Shaping a nanobody against precorrin-2 dehydrogenase

The surface this nanobody covers, on precorrin-2 dehydrogenase from Methanobacteriales, is made of helices, nearby loops and a short stretch of strand. Hydrophobic side chains lie among glutamates, lysines and small polar residues.

Target sequence: MAWIPIFLNVTGKKIFVLGSGEVARRRAKKFIKAGAEVILGSNKSLRNFNTKPLHEMEKWIKWADIVIVATPDKYLNEKATKLAKNKLVNRADDLIKGNIAIPSVFSINDIQISIFTKGKSPLMAKYLKEKIKSCINEEDVLNVELQNYARKKIKNLFNDHRERKKILYKLFNDKKIKEYLKDGNLEKAKNYVDKLLQR

Starting nanobody (VHH) sequence: EVQLVESGGGLVQPGRSLTLSCAASGFIVRYSNTGWYRQAPGKQRELVAAIFLDNIEYIDSVRGRFTISRDNAKNSIYLQMNSLRPEDTALYYCARSRSVSTRVENVDYWGQGTQVTVSS

Folding the sequences together gives this model.
């Protein structure tokens, strides 16, 4: 079984979450925040969620683009997985019984980083996430914005993609830009880019 | 040179509100990872809330009660503390982190702190 990391745009997608525990709610909230249409399958009424009773499970699995199986009941989980044949299925209890994973993620502005240990160590995924966060400086995050700004400007000024790439690398390595970003001065960095490009 | 100056602390009754202010100089708050940390008596310093660009982080015990905000024109951050509890009693620090991590180990500049005391 091979896993390939992808970022899936779930805006407007239909997500069925089987379960009402902490894992089920946490994953449902994640998809809701991303603009998905989310239904939870549970006989418990849950505040802030669109909940449907378990006897309707087959209907809502058919409705869904993605099925998340997150109950403590192994029998129910296996039944839901069989009903979700040919669908994207996440098994919260056992990664290899599904075909999609929802690994640890952190986001800062437009940067998303996900750490996947193939389910072997949630502890190590959490540790590595904090280690990576400690290595990402404020200027790194600001430089994503500056690079995007520069990309848009040079697209209109230069037709040759090799020349555009060379310019972007030159800006990335520019010492004055680095100092502006280190001081948190994104606007001065943008103005300096403008001056460099006028020549 | 980086300076962070807190104000707004005081003695309040449980259930009341307080607003903390932090005036920053030597860096631009809008583009910096800044936030509020607190140290309760006999405890270690902990994150309360942080803001960096459009990203806001709260610890679970204050979520829904505290609101961090930023005024770019005044180069300041604020902490609105509602529904205060005795366990919120602490010295509150304004701080800037060197990285996107909000862990205490990554803070490179601290304010002097402002005392918040919640007692009946």
């Amino acid at each position: 079984m091979a896993w390939i990391p992808i970022f899936l745009n779930v805006t407007g997608k239909k997500i069925f979450v089987l379960g009402s525990g902490e894992v089920a709610r946490r994953r449902a909230k994640k998809f809701i925040k991303a603009g998905a249409e989310v239904i939870l399958g549970s006989n418990k009424s849950l505040r802030n969620f669109n909940t449907k009773p378990l006897h309707e499970m087959e209907k809502w699995i058919k409705w869904a683009d993605i099925v998340i199986v997150a109950t403590p009941d192994k029998y129910l989980n296996e039944k839901a997985t069989k009903l979700a044949k040919n669908k994207l299925v996440n098994r919260a209890d056992d990664l290899i019984k599904g075909n999609i994973a929802i690994p640890s993620v952190f986001s800062i502005n437009d940067i998303q980083i996900s750490i996947f240990t193939k389910g072997k160590s949630p502890l190590m995924a959490k540790y590595l996430k904090e280690k990576i966060k400690s290595c990402i400086n404020e200027e790194d995050v600001l430089n994503v914005e500056l690079q995007n700004y520069a990309r848009k400007k040079i697209k209109n000024l230069f037709n040759d993609h090799r020349e555009r790439k060379k310019i972007l690398y030159k800006l990335f390595n520019d010492k004055k830009i680095k100092e502006y970003l280190k001081d948190g001065n994104l606007e001065k960095a943008k103005n300096y880019v403008d001056k460099l490009l006028q020549r | 040179e980086v300076q962070l100056v807190e104000s707004g602390g005081g003695l309040v009754q449980p259930g009341r509100s307080l607003t903390l202010s932090c005036a920053a100089s030597g860096f631009i708050v809008r583009y910096s990872n800044t936030g509020w940390y607190r140290q309760a008596p006999g405890k270690q310093r902990e994150l309360v809330a942080a803001i960096f660009l459009d990203n806001i982080e709260y610890i679970d015990s204050v979520r829904g009660r505290f609101t961090i905000s930023r005024d770019n024109a005044k180069n300041s951050i604020y902490l609105q503390m509602n529904s205060l509890r005795p366990e919120d009693t602490a010295l509150y620090y304004c701080a800037r982190s060197r990285s996107v991590s909000t862990r205490v180990e990554n803070v490179d500049y601290w304010g002097q702190g402002t005392q918040v005391t919640v007692s009946s």

Numbering runs sequentially along each chain and follows no antibody scheme. Every structure and outcome here is computed rather than measured. Each variant makes one swap in a binding loop (CDR1, CDR2 or CDR3) of the parent, the best design so far.

1. Q: In CDR3, V100 rests against target I108, K133 and I136, and shares a backbone hydrogen bond with I136. What does V100A do? A: The variant ranks lower, and the parent stays. No reliable binding pose emerges, but alanine probably leaves empty some hydrophobic space that valine fills.

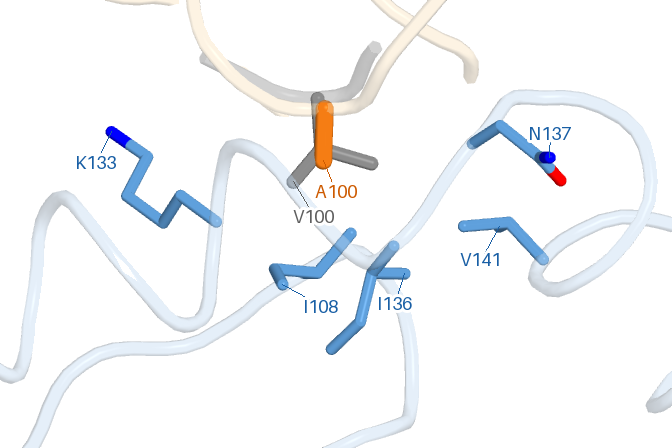
V100A with the old side chain in gray, the new one in orange, and target I108, K133, I136, N137 and V141 in blue. In every panel, a dashed line is a polar contact in that particular model; the text goes by what most predictions agree on, which may be fewer bonds.

2. Q: Next door, S101 lies against target K133 and S134. How does S101M fare? A: The swap is predicted to be harmful and is dropped. The nanobody's placement becomes uncertain, perhaps because a long, nonpolar methionine fits poorly against this polar piece of helix.

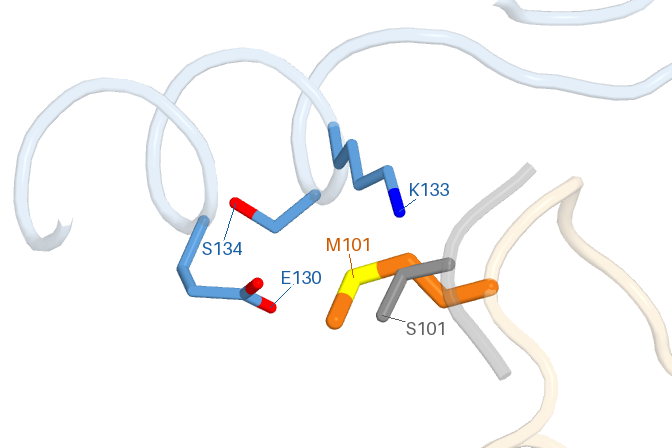
S101M beside target E130, K133 and S134.

3. Q: What if V100F puts an aromatic ring where valine meets target I108, K133 and I136? A: The modelled interaction gets weaker, so valine stays. There is no dependable pose to inspect. Since alanine also loses ground, fit seems to matter more here than hydrophobicity alone.

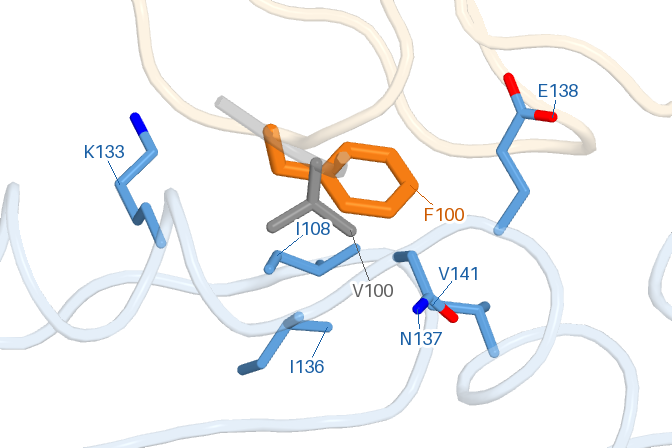
V100F among target I108, K133, I136, N137, E138 and V141.

4. Q: R98 in CDR3 only grazes target N137 and E138. What follows from R98A? A: The predicted effect is negative, and arginine is kept. The variant cannot be placed with confidence. A positive charge may be useful near the target's glutamates even without close contact.

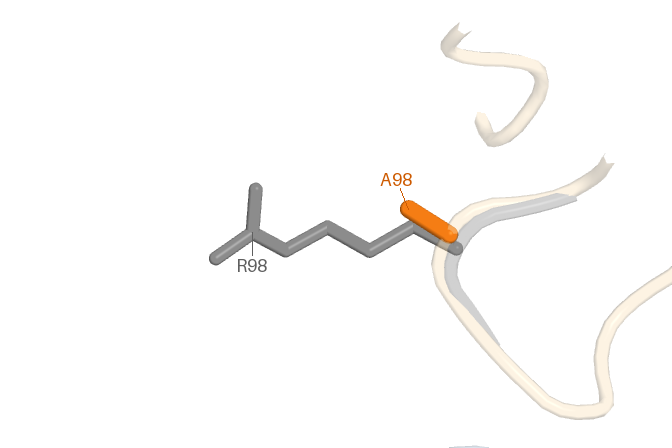
R98A laid onto the parent's pose, with no target residue near enough to draw.

5. Q: S99 in CDR3 sits against target S134. How does S99T compare? A: It ranks higher and becomes the parent. T99 still touches S134, while binder R98 gains a backbone-to-backbone hydrogen bond with target E138. Threonine keeps the hydroxyl and adds a methyl branch, which may steady the loop in a shape suited to that bond.

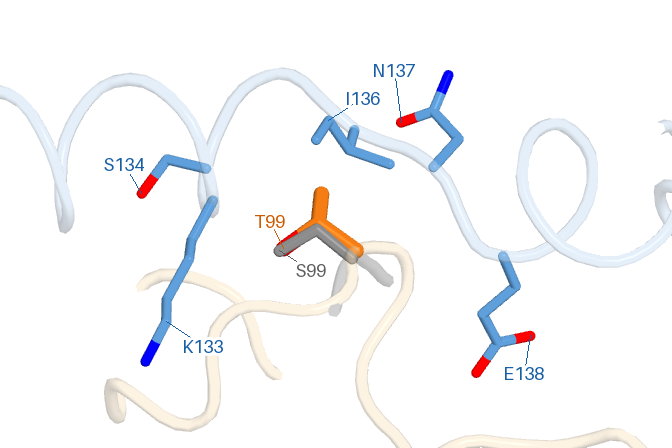
S99T with target K133, S134, I136, N137 and E138.

6. Q: What happens when T99D replaces that threonine, which touches target S134, with aspartate? A: The modelled interaction gets much weaker, and T99 remains. No trustworthy pose is found. A likely cause is the negative charge, brought close to a surface that already carries E138 and E139.

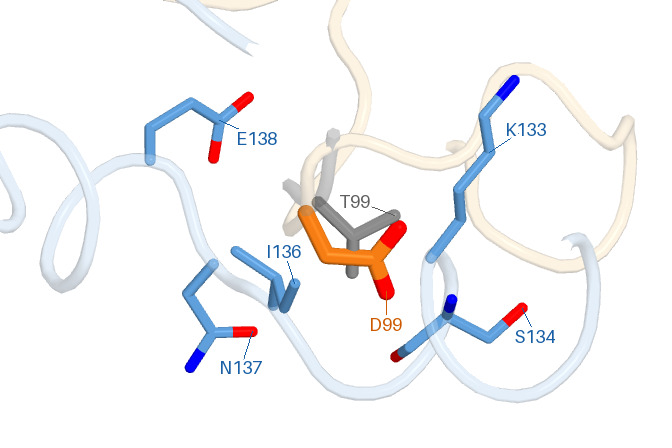
T99D with target K133, S134, I136, N137 and E138.

7. Q: F27 in CDR1 just brushes target D183. What is the effect of F27N? A: It is predicted to be harmful, so phenylalanine stays. The binding arrangement is left uncertain, and so faint a contact does not explain why. The ring may support the shape of CDR1 itself.

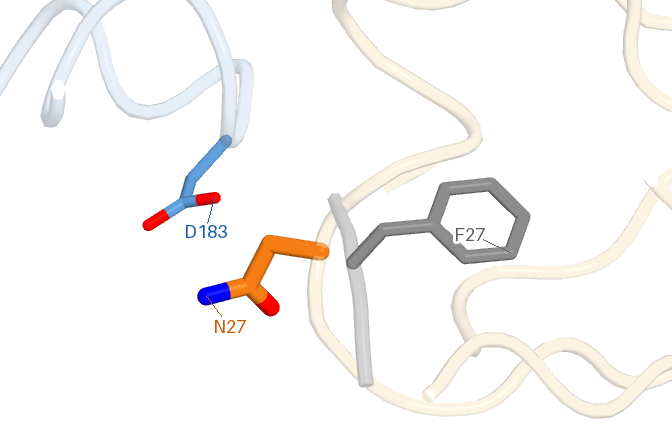
F27N near target D183.

8. Q: L53 in CDR2 leans on target N109 and L142. Does L53I change anything? A: The modelled interaction gets stronger, and I53 joins T99 in the parent. Isoleucine keeps only the N109 contact, while binder I28 gains a backbone hydrogen bond with target D183. Moving the side chain's branch may let the nanobody settle a little differently.

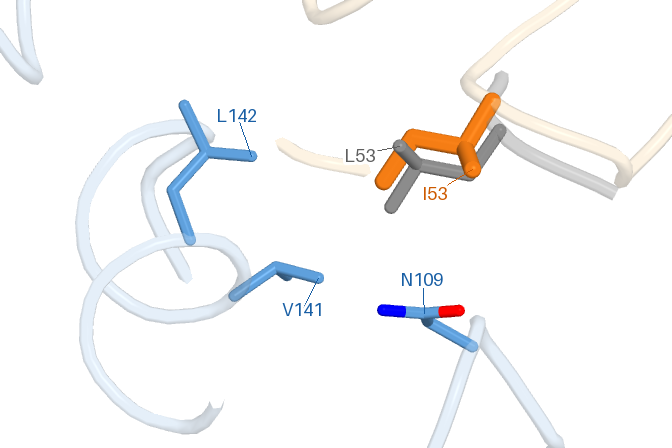
L53I beside target N109, V141 and L142.

9. Q: F52 in CDR2 covers target I108, E138 and V141. Where does F52L rank? A: It ranks lower and is set aside. Leucine reaches only I108, and binder N106 loses its hydrogen bond to target S134. Binder R98 gains salt bridges to target E138 and E139, but these apparently cannot make up for the lost contacts.

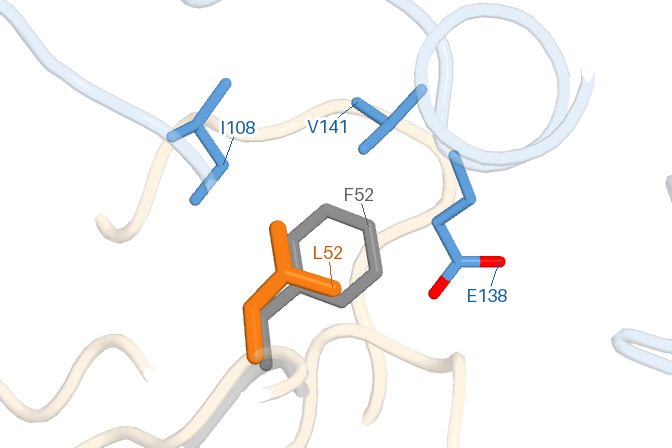
F52L with target I108, E138 and V141.

10. Q: R103 in CDR3 lies against target E130. What comes of R103K? A: The swap is predicted to be harmless, ranking about level with the parent, which is retained. Lysine keeps the charge and the E130 contact, which may be enough here. Binder V100 loses a contact with target F106, and binder S101 a backbone hydrogen bond with target K133, at no evident cost.

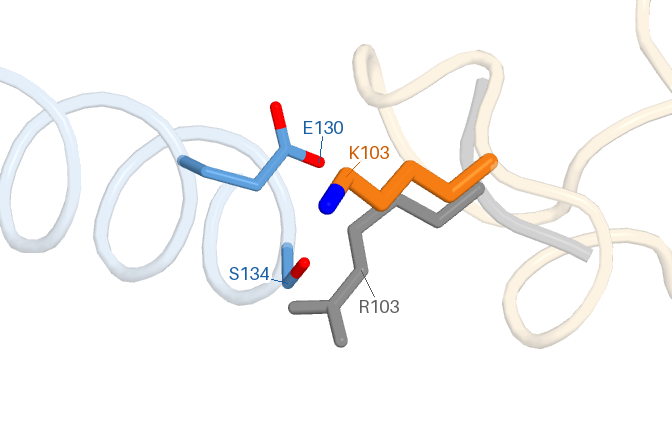
R103K near target E130 and S134.

11. Q: Y31 in CDR1 nestles against target L142, G184 and L186 and hydrogen-bonds to E187. How does Y31R do? A: The predicted effect is strongly negative, so tyrosine stays. The variant has no convincing pose. Arginine could in principle pair with E187, but it is probably a poor substitute for a ring against two leucines.

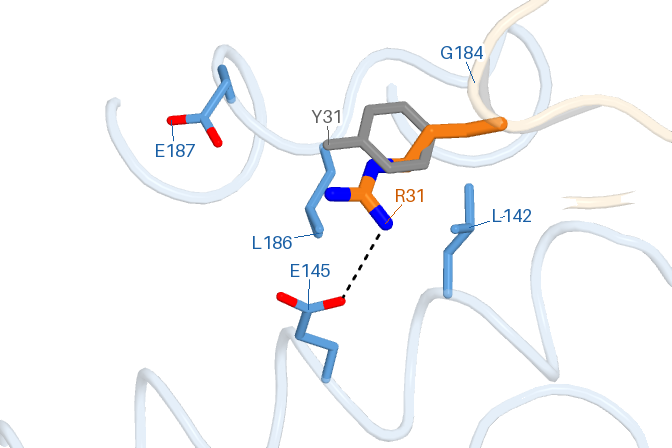
Y31R among target L142, E145, G184, L186 and E187.

12. Q: Binder V100 now touches target F106 as well as I108, K133 and I136. What does V100Y bring? A: The variant ranks far lower and is discarded. Tyrosine contacts target I108, I136, N137, E138 and V141, with backbone bonds to K133 and I136, and binder E57 gains a salt bridge to K133. However, binder N33 loses its hold on target E138, and binder F52 leaves target I108. The large ring seems to make its contacts at its neighbours' expense.

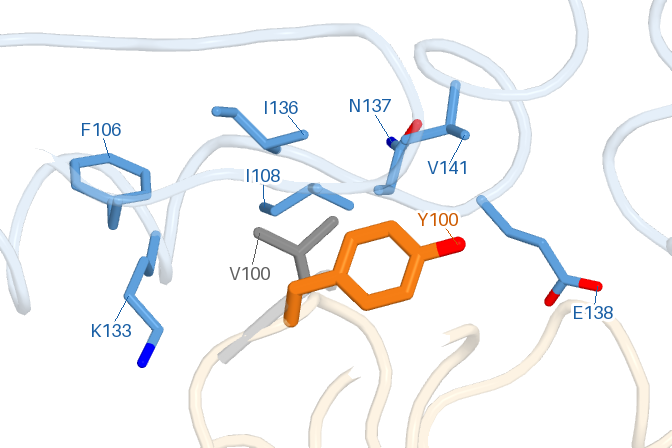
V100Y among target F106, I108, K133, I136, N137, E138 and V141.

13. Q: What if F52W enlarges the ring that spans target I108, E138 and V141? A: This is predicted to be very harmful, and F52 is kept. No pose is reliable enough to show new contacts. With leucine reaching too little and tryptophan probably too bulky, the site appears to suit phenylalanine's size.

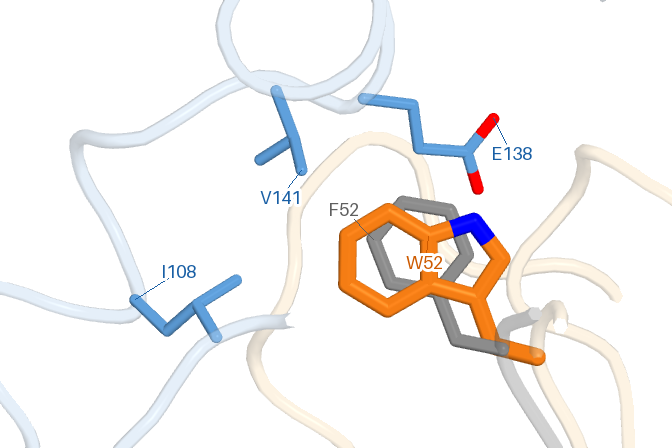
F52W with target I108, E138 and V141.

14. Q: The binder's D108, in CDR3, makes no lasting contact with the target. What does D108N do? A: It is predicted to be helpful and enters the parent. N108 has no steady contact either, but binder R98 gains salt bridges to target E138 and E139 and touches K182, while binder N106 loses its hydrogen bond to target S134. Removing a negative charge may free R98 to face the target's acids.

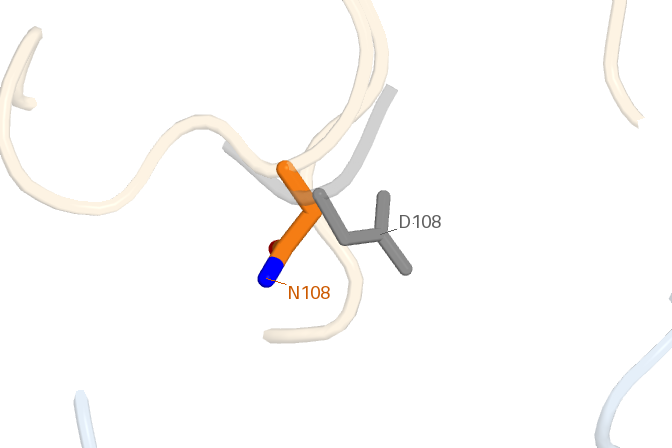
D108N on the binder, with no target residue near enough to draw.

15. Q: I53 in CDR2 touches target N109. How does I53A turn out? A: The modelled interaction gets far weaker, so isoleucine stays. Alanine still meets N109, but binder N55 loses a hydrogen bond to the backbone of target S107. Binder N33 and R98 also lose their packing against target E138 and K182, respectively. A larger side chain here probably helps seat the surrounding loops.

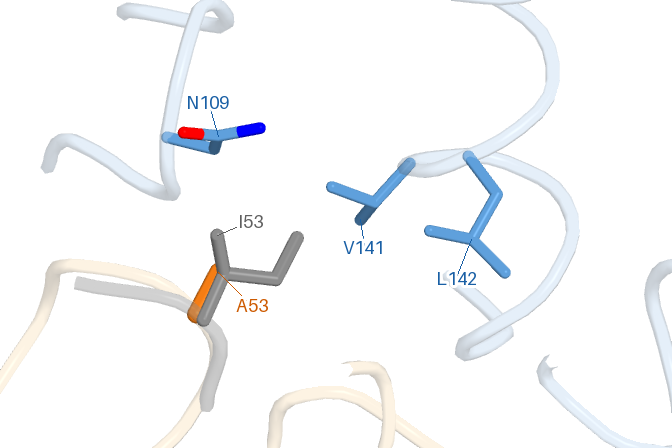
I53A beside target N109, V141 and L142.

16. Q: N33 in CDR1 presses against target E138 and hydrogen-bonds to it through its own backbone. What is the result of N33S? A: It ranks much lower, leaving the parent unchanged. Serine preserves the hydrogen bond but loses the packing, which suggests that asparagine's extra reach matters.

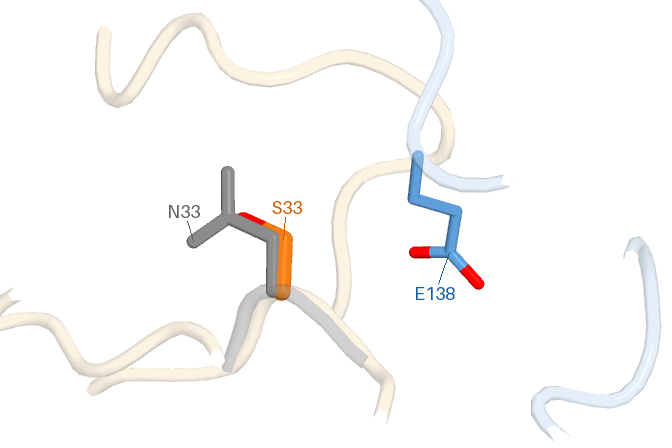
N33S next to target E138.

The best design overall carries S99T, L53I and D108N. It ranks far higher than the starting nanobody, and its interface is predicted with confidence.

Final sequence: EVQLVESGGGLVQPGRSLTLSCAASGFIVRYSNTGWYRQAPGKQRELVAAIFIDNIEYIDSVRGRFTISRDNAKNSIYLQMNSLRPEDTALYYCARSRTVSTRVENVNYWGQGTQVTVSS

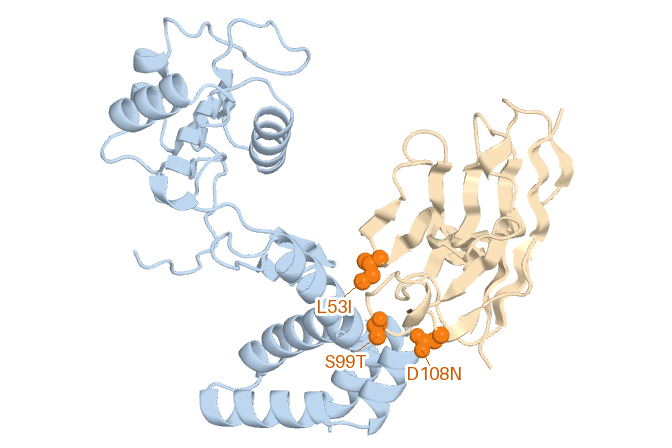
The final complex, with the target in pale blue, the binder in pale orange, and the side chains from L53I, S99T and D108N as orange spheres.

The predictions favor a binder with closely fitted hydrophobic side chains: valine at 100 against target I108, K133 and I136, phenylalanine at 52 across I108, E138 and V141, and isoleucine at 53 beside N109. Tyrosine at 31 supplies both a ring for target L142 and L186 and a hydrogen bond for E187.

Around these, they favor polar groups that complement target E138 and its surroundings: asparagine at 33, arginine at 98, and small hydroxyl-bearing residues at 99 and 101, with threonine preferred at 99. In the final model, binder R96 also pairs with E138, and the backbones of binder I28, R98, V100 and S101 bond to the target's backbone. Residues with little direct contact count too, with phenylalanine favored at binder position 27 and neutral asparagine at 108.

The swaps predicted to be worth avoiding are those that shrink or enlarge 52 or 100, trim 33 or 53, put methionine at 101, replace the ring at 27 or 31, remove the arginine at 98, or add an acid at 99.